Q: An aspartate sits in a loop near the C-terminus of the target, a nuclear transport factor 2 family protein from Gammaproteobacteria. How does this nanobody meet it and the surface around it?

The target sequence is: MTDVEAIELARAYVALSNSHRAELILPMFSATAVYSSSAVGEFFGSDSIGEMMRGFFTRYPDVFWLAENYRYDNNRVTFDFSLQASAAATGEHLQRQGVERIEFDQDGLIKKLEVKAS

The starting nanobody is: EVQLLESGGGLVQPGGSLRLSCAASGRTDSIADMGWFRQAPGKGREFVATIIVDDGDTYYGDSVKGRFTISRDNSKNTAYLQMNSLRAEDTAVYYCAALAFLRRSSGGKRILAYWGQGTQVTVSS

Here is the predicted structure of the unmutated complex.
Amino acid sequence: MTDVEAIELARAYVALSNSHRAELILPMFSATAVYSSSAVGEFFGSDSIGEMMRGFFTRYPDVFWLAENYRYDNNRVTFDFSLQASAAATGEHLQRQGVERIEFDQDGLIKKLEVKAS
Amino acid sequence: EVQLLESGGGLVQPGGSLRLSCAASGRTDSIADMGWFRQAPGKGREFVATIIVDDGDTYYGDSVKGRFTISRDNSKNTAYLQMNSLRAEDTAVYYCAALAFLRRSSGGKRILAYWGQGTQVTVSS
Repeated sequence: MTDVEAIELARAYVALSNSHRAELILPMFSATAVYSSSAVGEFFGSDSIGEMMRGFFTRYPDVFWLAENYRYDNNRVTFDFSLQASAAATGEHLQRQGVERIEFDQDGLIKKLEVKAS
Repeated sequence: EVQLLESGGGLVQPGGSLRLSCAASGRTDSIADMGWFRQAPGKGREFVATIIVDDGDTYYGDSVKGRFTISRDNSKNTAYLQMNSLRAEDTAVYYCAALAFLRRSSGGKRILAYWGQGTQVTVSS
């Protein structure tokens, strides 16, 4: 996998996350992927990740991610992110930022995704 | 490889219509979906619409639902975005995108993401 291919996959992942449709996002994940986030926890396998995503979009139906400073090393893409959202139940604003790292397998599927929110 | 070429952007008055095209070439049999994202200055790429090649299912962003329609001509490997009732906030560069799944001879699959160069849509009086 080239750096260009990996960064284009990461850009696609961020863009598809802004669709708020887990069914559009999950095809990018390996069936055995690990999703690890300091903000929302750790999830094993694409089914568990999908359940988390659907719950998150239900809670924050207007969530929007912005990502920048994509960089590639050894089948991993790291980027800076920010998000804004409003809680559906309370109207409380959520604003979060941090660093995200995506590790791809040999086929370009996400095998590990790490989020370190600040 | 897959190449995506957008066309149909331009300047239009509020309430007007435009039709975008995205022609795919190369290994088009591997394309699983085609869609559009848009980017206004200083913002991320917002989801606009996607069509699934296998079943024709369509998905729309909330800001465009009811106004935009995505379709595909399978014989020409071309997706279309009909944009009606255009508003100033629809002004953006529109990028065609595709996810492709390549079957490997060993039985696995390889995923690739392709993006077009973008076409400018400007809605202004």

A: That residue is Asp107, with numbering sequential along each chain rather than by an antibody scheme. The binder's CDR3 lies against it and reaches the target's helical residues Glu5, Leu9 and Pro27. The binder's framework and CDR2 cover more of the helices, including Ala12, Ala15, Leu16 and Leu24. All structures and binding effects here are computed, not measured.

Q: What does the edit R110A do in the binder's CDR3?

A: Computed binding goes down sharply. Arg110 forms a salt bridge with the target's Glu5 and rests against Asp107, whereas the alanine design has no reliable placement on the target. Alanine has neither charge nor reach, which plausibly matters between acidic residues.

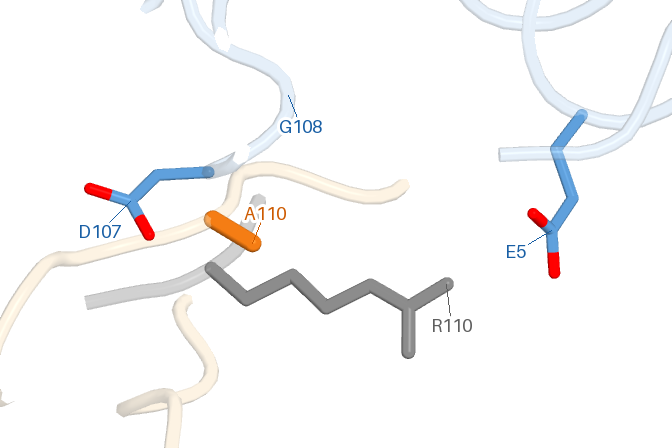
R110A beside the target's Glu5, Asp107 and Gly108, with the old side chain gray, the new one orange and target residues blue. Dashes in these pictures mark polar contacts in a single prediction; the text follows the consensus of the predictions, so the two can differ.

Q: And R110G?

A: Predicted affinity is again far lower, and the complex is uncertain. Glycine also gives up the bridge to the target's Glu5 and may loosen the loop. The starting design remains the parent sequence.

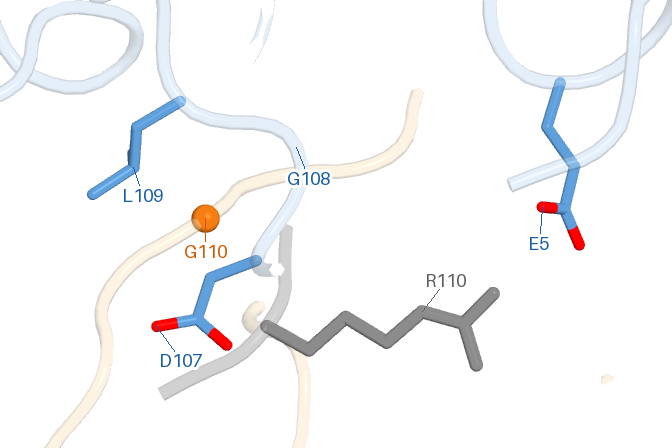
R110G laid onto the earlier design's pose, with the target's Glu5, Asp107, Gly108 and Leu109.

Q: How does D33I, in CDR1, fare?

A: It is predicted to be beneficial and enters the parent sequence. Neither aspartate nor isoleucine touches the target consistently here. Elsewhere, the binder's Phe47, Tyr59 and Leu99 gain contact with the target's Asn18, Arg21 and Met28, respectively. The effect therefore looks indirect, perhaps through how the binder's loops settle.

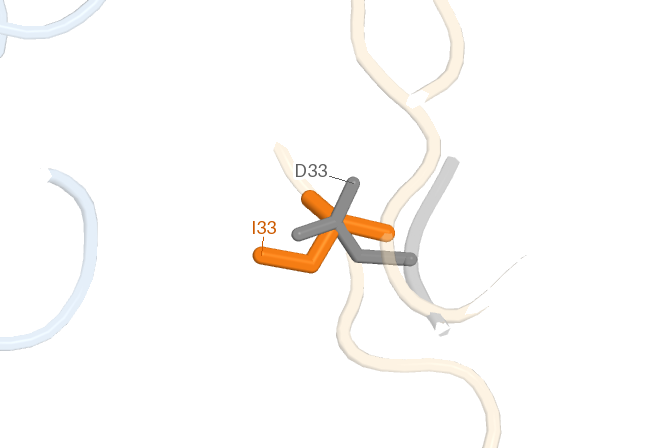
D33I, with no target residue close enough to draw.

Q: What happens with R110N?

A: Predicted binding is much weaker, so arginine stays. Asparagine only grazes the target's Gln106, Asp107 and Gly108, and the salt bridge to Glu5 disappears. The binder's Arg104 also loses its bridge to Asp107. A short, neutral polar group apparently cannot replace a long, positive one.

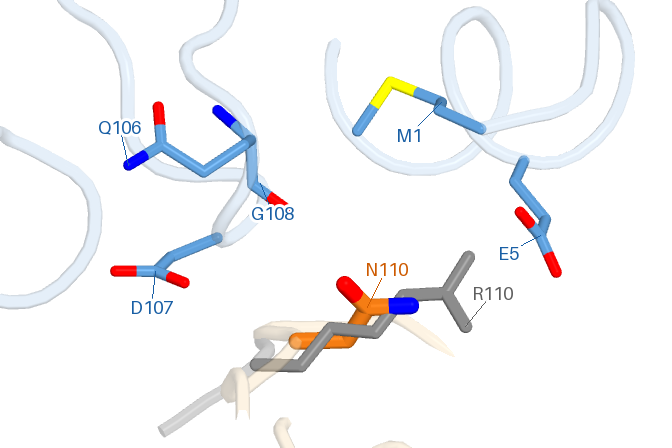
R110N among the target's Met1, Glu5, Gln106, Asp107 and Gly108.

Q: What about I111F and A113V together in CDR3?

A: That design is far inferior by the score and is dropped. Phe111 keeps isoleucine's contacts with the target's Leu9, Met28 and Leu109 and its backbone hydrogen bond to Asp107, but loses Gly108. Val113 extends alanine's contact with the target's Leu9 to Glu8 and Ala12. Meanwhile, the binder's Phe47 lets go of Asn18, Leu99 of Met28, and Arg104 of its bridge to Asp107. Added bulk may shift the binder, though neither edit can be blamed individually.

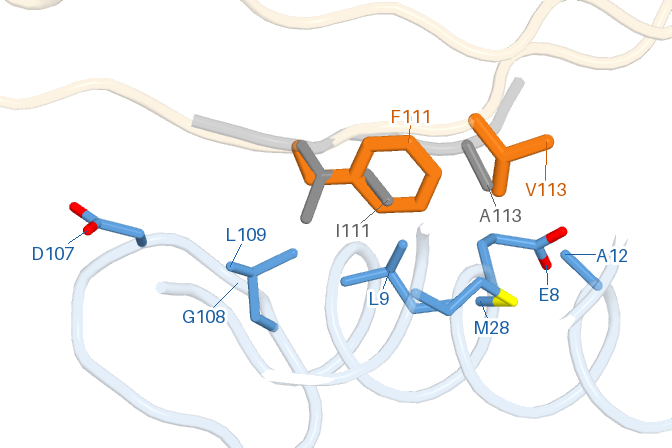
I111F and A113V with the target's Glu8, Leu9, Ala12, Met28, Asp107, Gly108 and Leu109.

Q: How do L99G and R104L, also in CDR3, do as a pair?

A: They are predicted to be strongly deleterious and are not kept. In the parent sequence, Leu99 touches the target's Met28, while Arg104 hydrogen-bonds to the backbone of Gln106 and pairs with Asp107. The edited design has no dependable binding position. It sheds both a hydrophobic side chain and a charge, and either loss could be responsible.

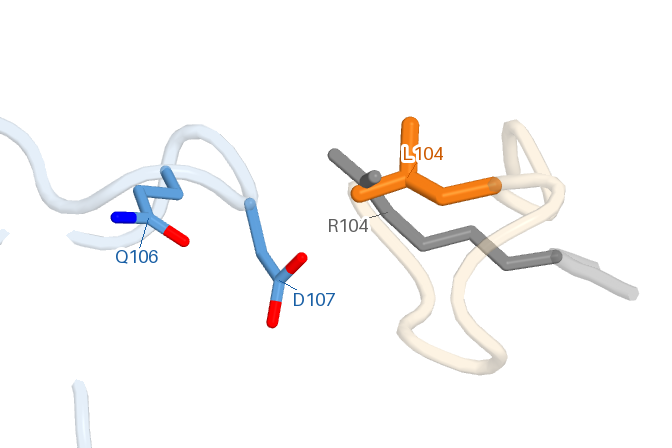
R104L laid onto the earlier design's pose, beside the target's Gln106 and Asp107.

Q: What does A113L do on its own?

A: Computed binding drops steeply, and alanine stays. Ala113 sits against the target's Leu9, but with leucine there the complex cannot be modelled with confidence. The likely reason is too little room against the helix for a larger side chain.

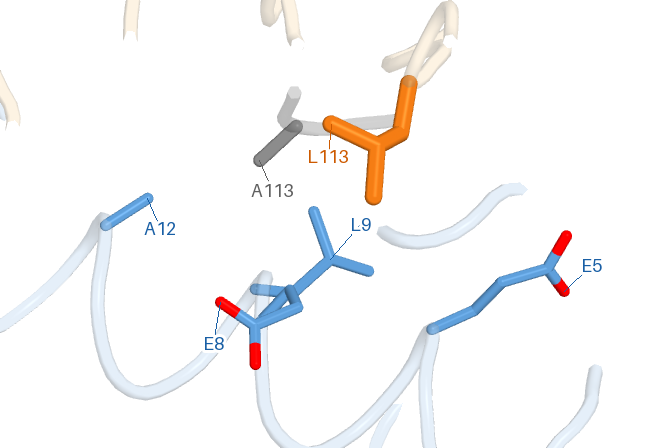
A113L facing the target's Glu5, Glu8, Leu9 and Ala12.

Q: And I111L?

A: Predicted affinity is higher, and Leu111 joins Ile33 in the parent sequence. Leucine retains the target's Leu9, Met28 and Leu109 and the backbone bond to Asp107, giving up Gly108. The binder's Arg110 gains contact with the target's Met1, while Phe47 loses Asn18 and Leu99 loses Met28. These contacts do not explain the gain, though leucine, which branches farther from the backbone, may fit this hydrophobic patch more comfortably.

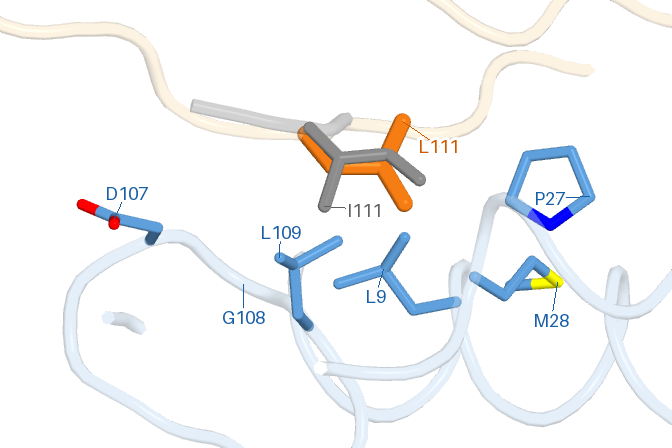
I111L with the target's Leu9, Pro27, Met28, Asp107, Gly108 and Leu109.

Q: What comes of L112K, next door?

A: Predicted binding is weaker, so the edit is left behind. Leu112 lies against the target's Glu5, and lysine keeps that contact and adds a salt bridge. The binder's Arg110 trades the target's Met1 for Asp107, its Glu46 meets the target's Phe64, and its Lys65 moves away from the like-charged Arg21. Much of this looks favorable, so the loss is hard to explain. Since Arg110 already pairs with Glu5, another charge may be worth less than a nonpolar side chain.

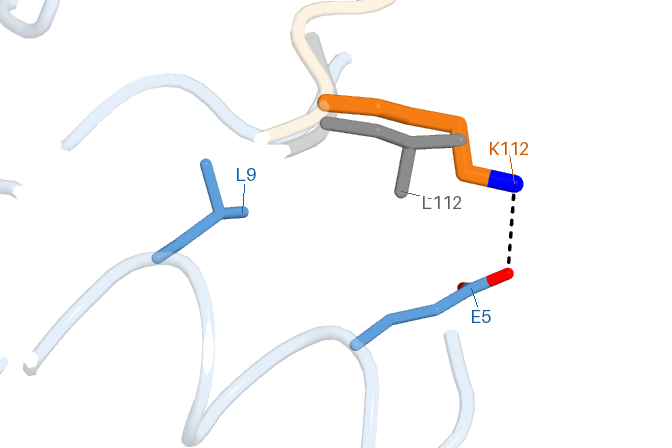
L112K near the target's Glu5 and Leu9.

Q: How does A113L fare now that Leu111 is in place?

A: It is predicted to be severely deleterious here too, and the parent sequence stands. Ala113 now touches the target's Glu8 as well as Leu9, and the leucine design again finds no trustworthy placement. That fits a tight space against the helix.

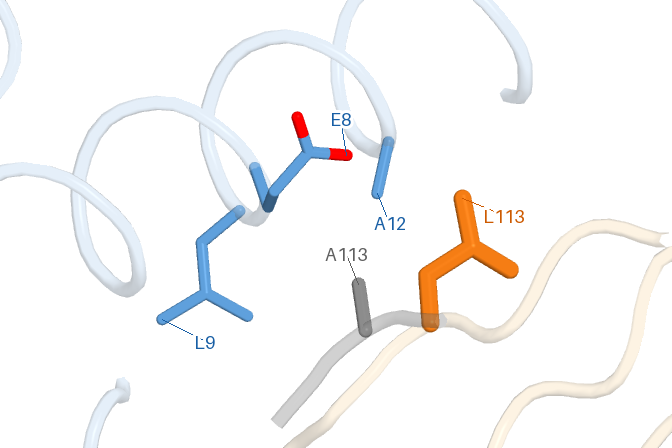
A113L beside the target's Glu8, Leu9 and Ala12.

Q: What is the effect of R110K?

A: Computed binding goes up, and Lys110 is carried forward. Lysine preserves the salt bridge with the target's Glu5 and leans on Asp107, where arginine was touching Met1. Together with the alanine, glycine and asparagine designs, this suggests the position needs a long, positive side chain. Why lysine beats arginine is less clear, although its slimmer tip may fit better.

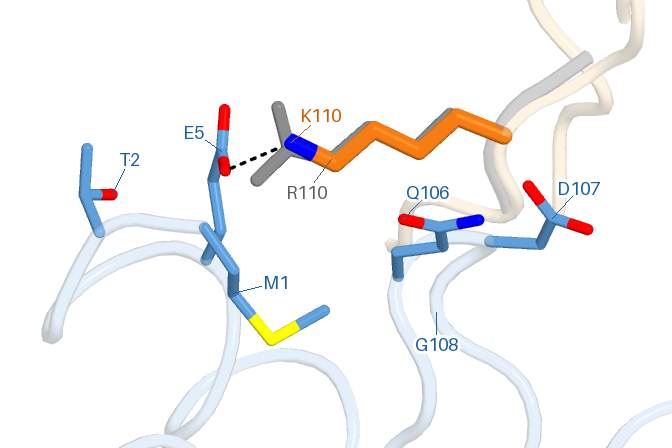
R110K with the target's Met1, Thr2, Glu5, Gln106, Asp107 and Gly108.

Q: And the same swap at the binder's position 104, R104K?

A: That edit is predicted to be neutral, and the parent sequence keeps arginine. Lysine holds the salt bridge to the target's Asp107 but lacks the hydrogen bond to the Gln106 backbone. That bond seems to contribute little while the charge pair remains.

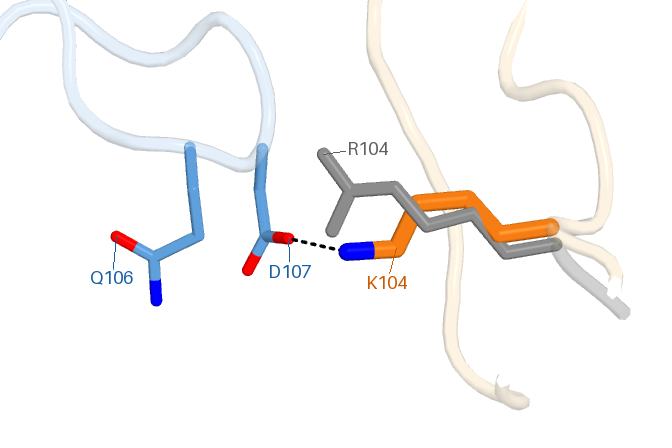
R104K next to the target's Gln106 and Asp107.

Q: What about D29S in CDR1 with D54S in CDR2?

A: Predicted affinity is lower, and both aspartates stay. Neither position has a lasting target contact before or after, so the interface offers no explanation. Loop shape or overall charge could be involved, and the two edits cannot be separated.

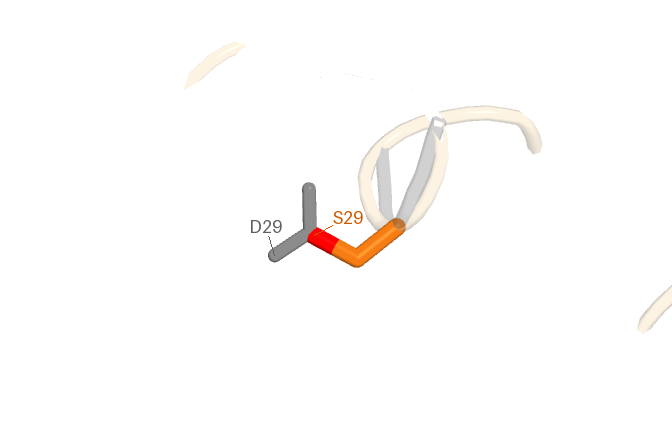
D29S, with no target residue near enough to show.

Q: How does the CDR3 combination of R103P and L112F do?

A: It is superior by the score and becomes the parent sequence. Position 103 makes no consistent target contact as arginine or proline. Phe112 lies against the target's Glu5 as leucine did, and the binder's Trp115 loses its hydrogen bond to Glu8. Proline may stiffen the loop, and phenylalanine may offer a broader surface, but the credit belongs to the pair.

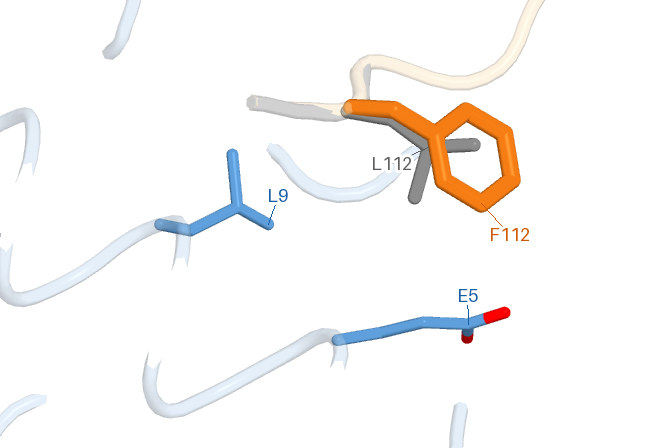
L112F beside the target's Glu5 and Leu9.

Q: What does R104K do in this background?

A: Computed binding is again about level, so Arg104 remains. As before, lysine keeps the bridge to the target's Asp107 and drops the bond to the Gln106 backbone. Either positive residue appears to serve.

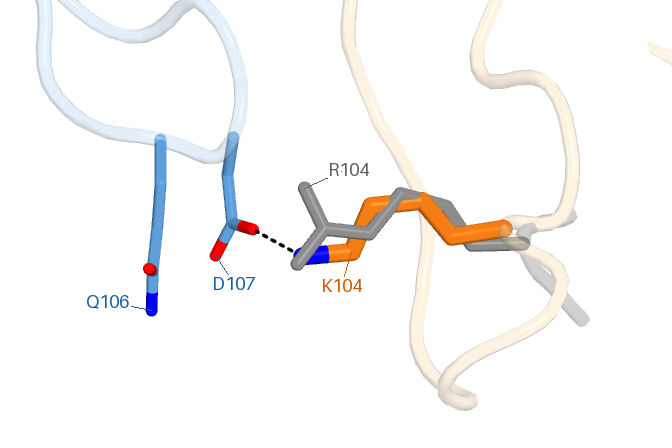
R104K with the target's Gln106 and Asp107.

Q: What happens with L99F?

A: Predicted binding is far weaker, and the edit is discarded. In the current parent sequence, Leu99 is back in contact with the target's Met28, while the phenylalanine design yields no convincing complex. The ring is hydrophobic but may be too large or rigid for the space.

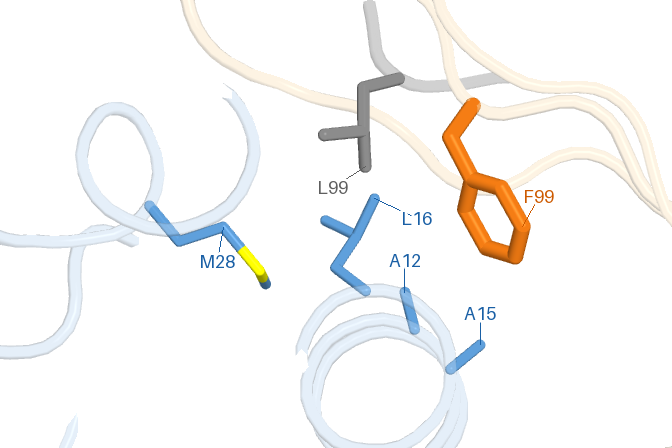
L99F facing the target's Ala12, Ala15, Leu16 and Met28.

Q: And L99N?

A: Computed binding falls heavily as well, so leucine stays. Where Leu99 meets the target's Met28, asparagine leaves the binder's placement unresolved. It is near leucine in size but polar, so both shape and hydrophobicity probably matter here.

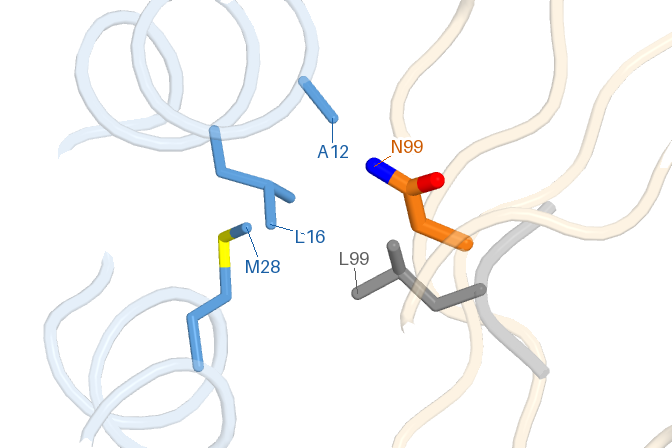
L99N near the target's Ala12, Leu16 and Met28.

Q: How does T50L, in CDR2, turn out?

A: The design is inferior by the score, and threonine is retained. Both side chains touch the target's Leu24. With leucine, the binder's Phe47 loses Leu24 and Tyr59 loses Glu23, while its Glu46 and Trp115 pick up the target's Phe64 and Arg11. The larger residue may push its neighbors out of position.

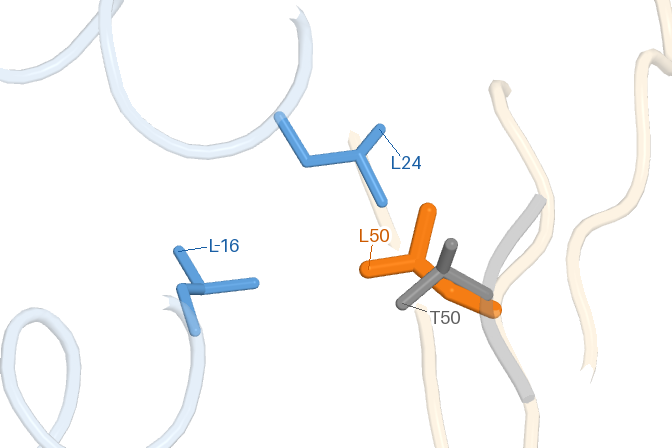
T50L with the target's Leu16 and Leu24.

Q: Which design is best overall?

A: The one carrying D33I, R103P, R110K, I111L and L112F. Its predicted binding is far stronger than that of the starting design, and its interface is modelled with confidence.

Its sequence is: EVQLLESGGGLVQPGGSLRLSCAASGRTDSIAIMGWFRQAPGKGREFVATIIVDDGDTYYGDSVKGRFTISRDNSKNTAYLQMNSLRAEDTAVYYCAALAFLPRSSGGKKLFAYWGQGTQVTVSS

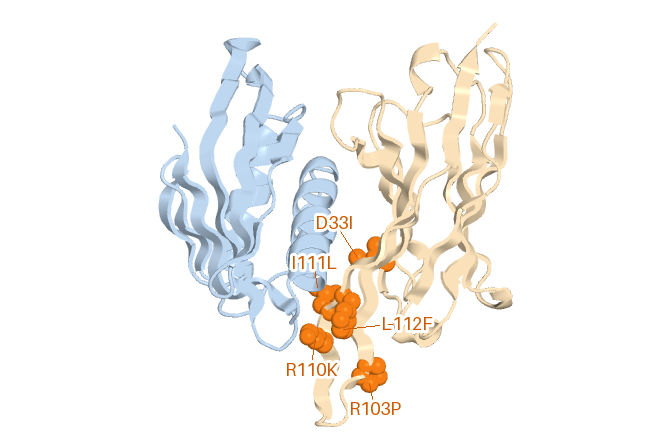
The whole final complex, with the target pale blue, the binder pale orange and the side chains that differ from the start as orange spheres.

Q: What does this target want from a binder?

A: The predictions favor positive charge facing its acidic residues: lysine, or less well arginine, at binder position 110 for Glu5, and either one at 104 for Asp107. They favor leucine at 111, against the target's Leu9, Met28 and Leu109 with a backbone bond to Asp107, leucine at 99 against Met28, and a small alanine at 113 against Leu9. Phe112 paired with Pro103 is also favored, as is Ile33 away from the contact surface.

On the helices, the best design sets the binder's Phe37 and Trp115 against the target's Ala12, Ala15 and Leu16, and gathers Phe47, Thr50, Ile52 and Tyr59 around the target's Leu24. Of these, only Thr50 is probed by an edit.

The predictions argue against short neutral residues at binder position 110, extra bulk at 50, 99 or 113, a polar residue at 99, lysine at 112 despite its salt bridge, and changing Asp29 and Asp54 to serine together.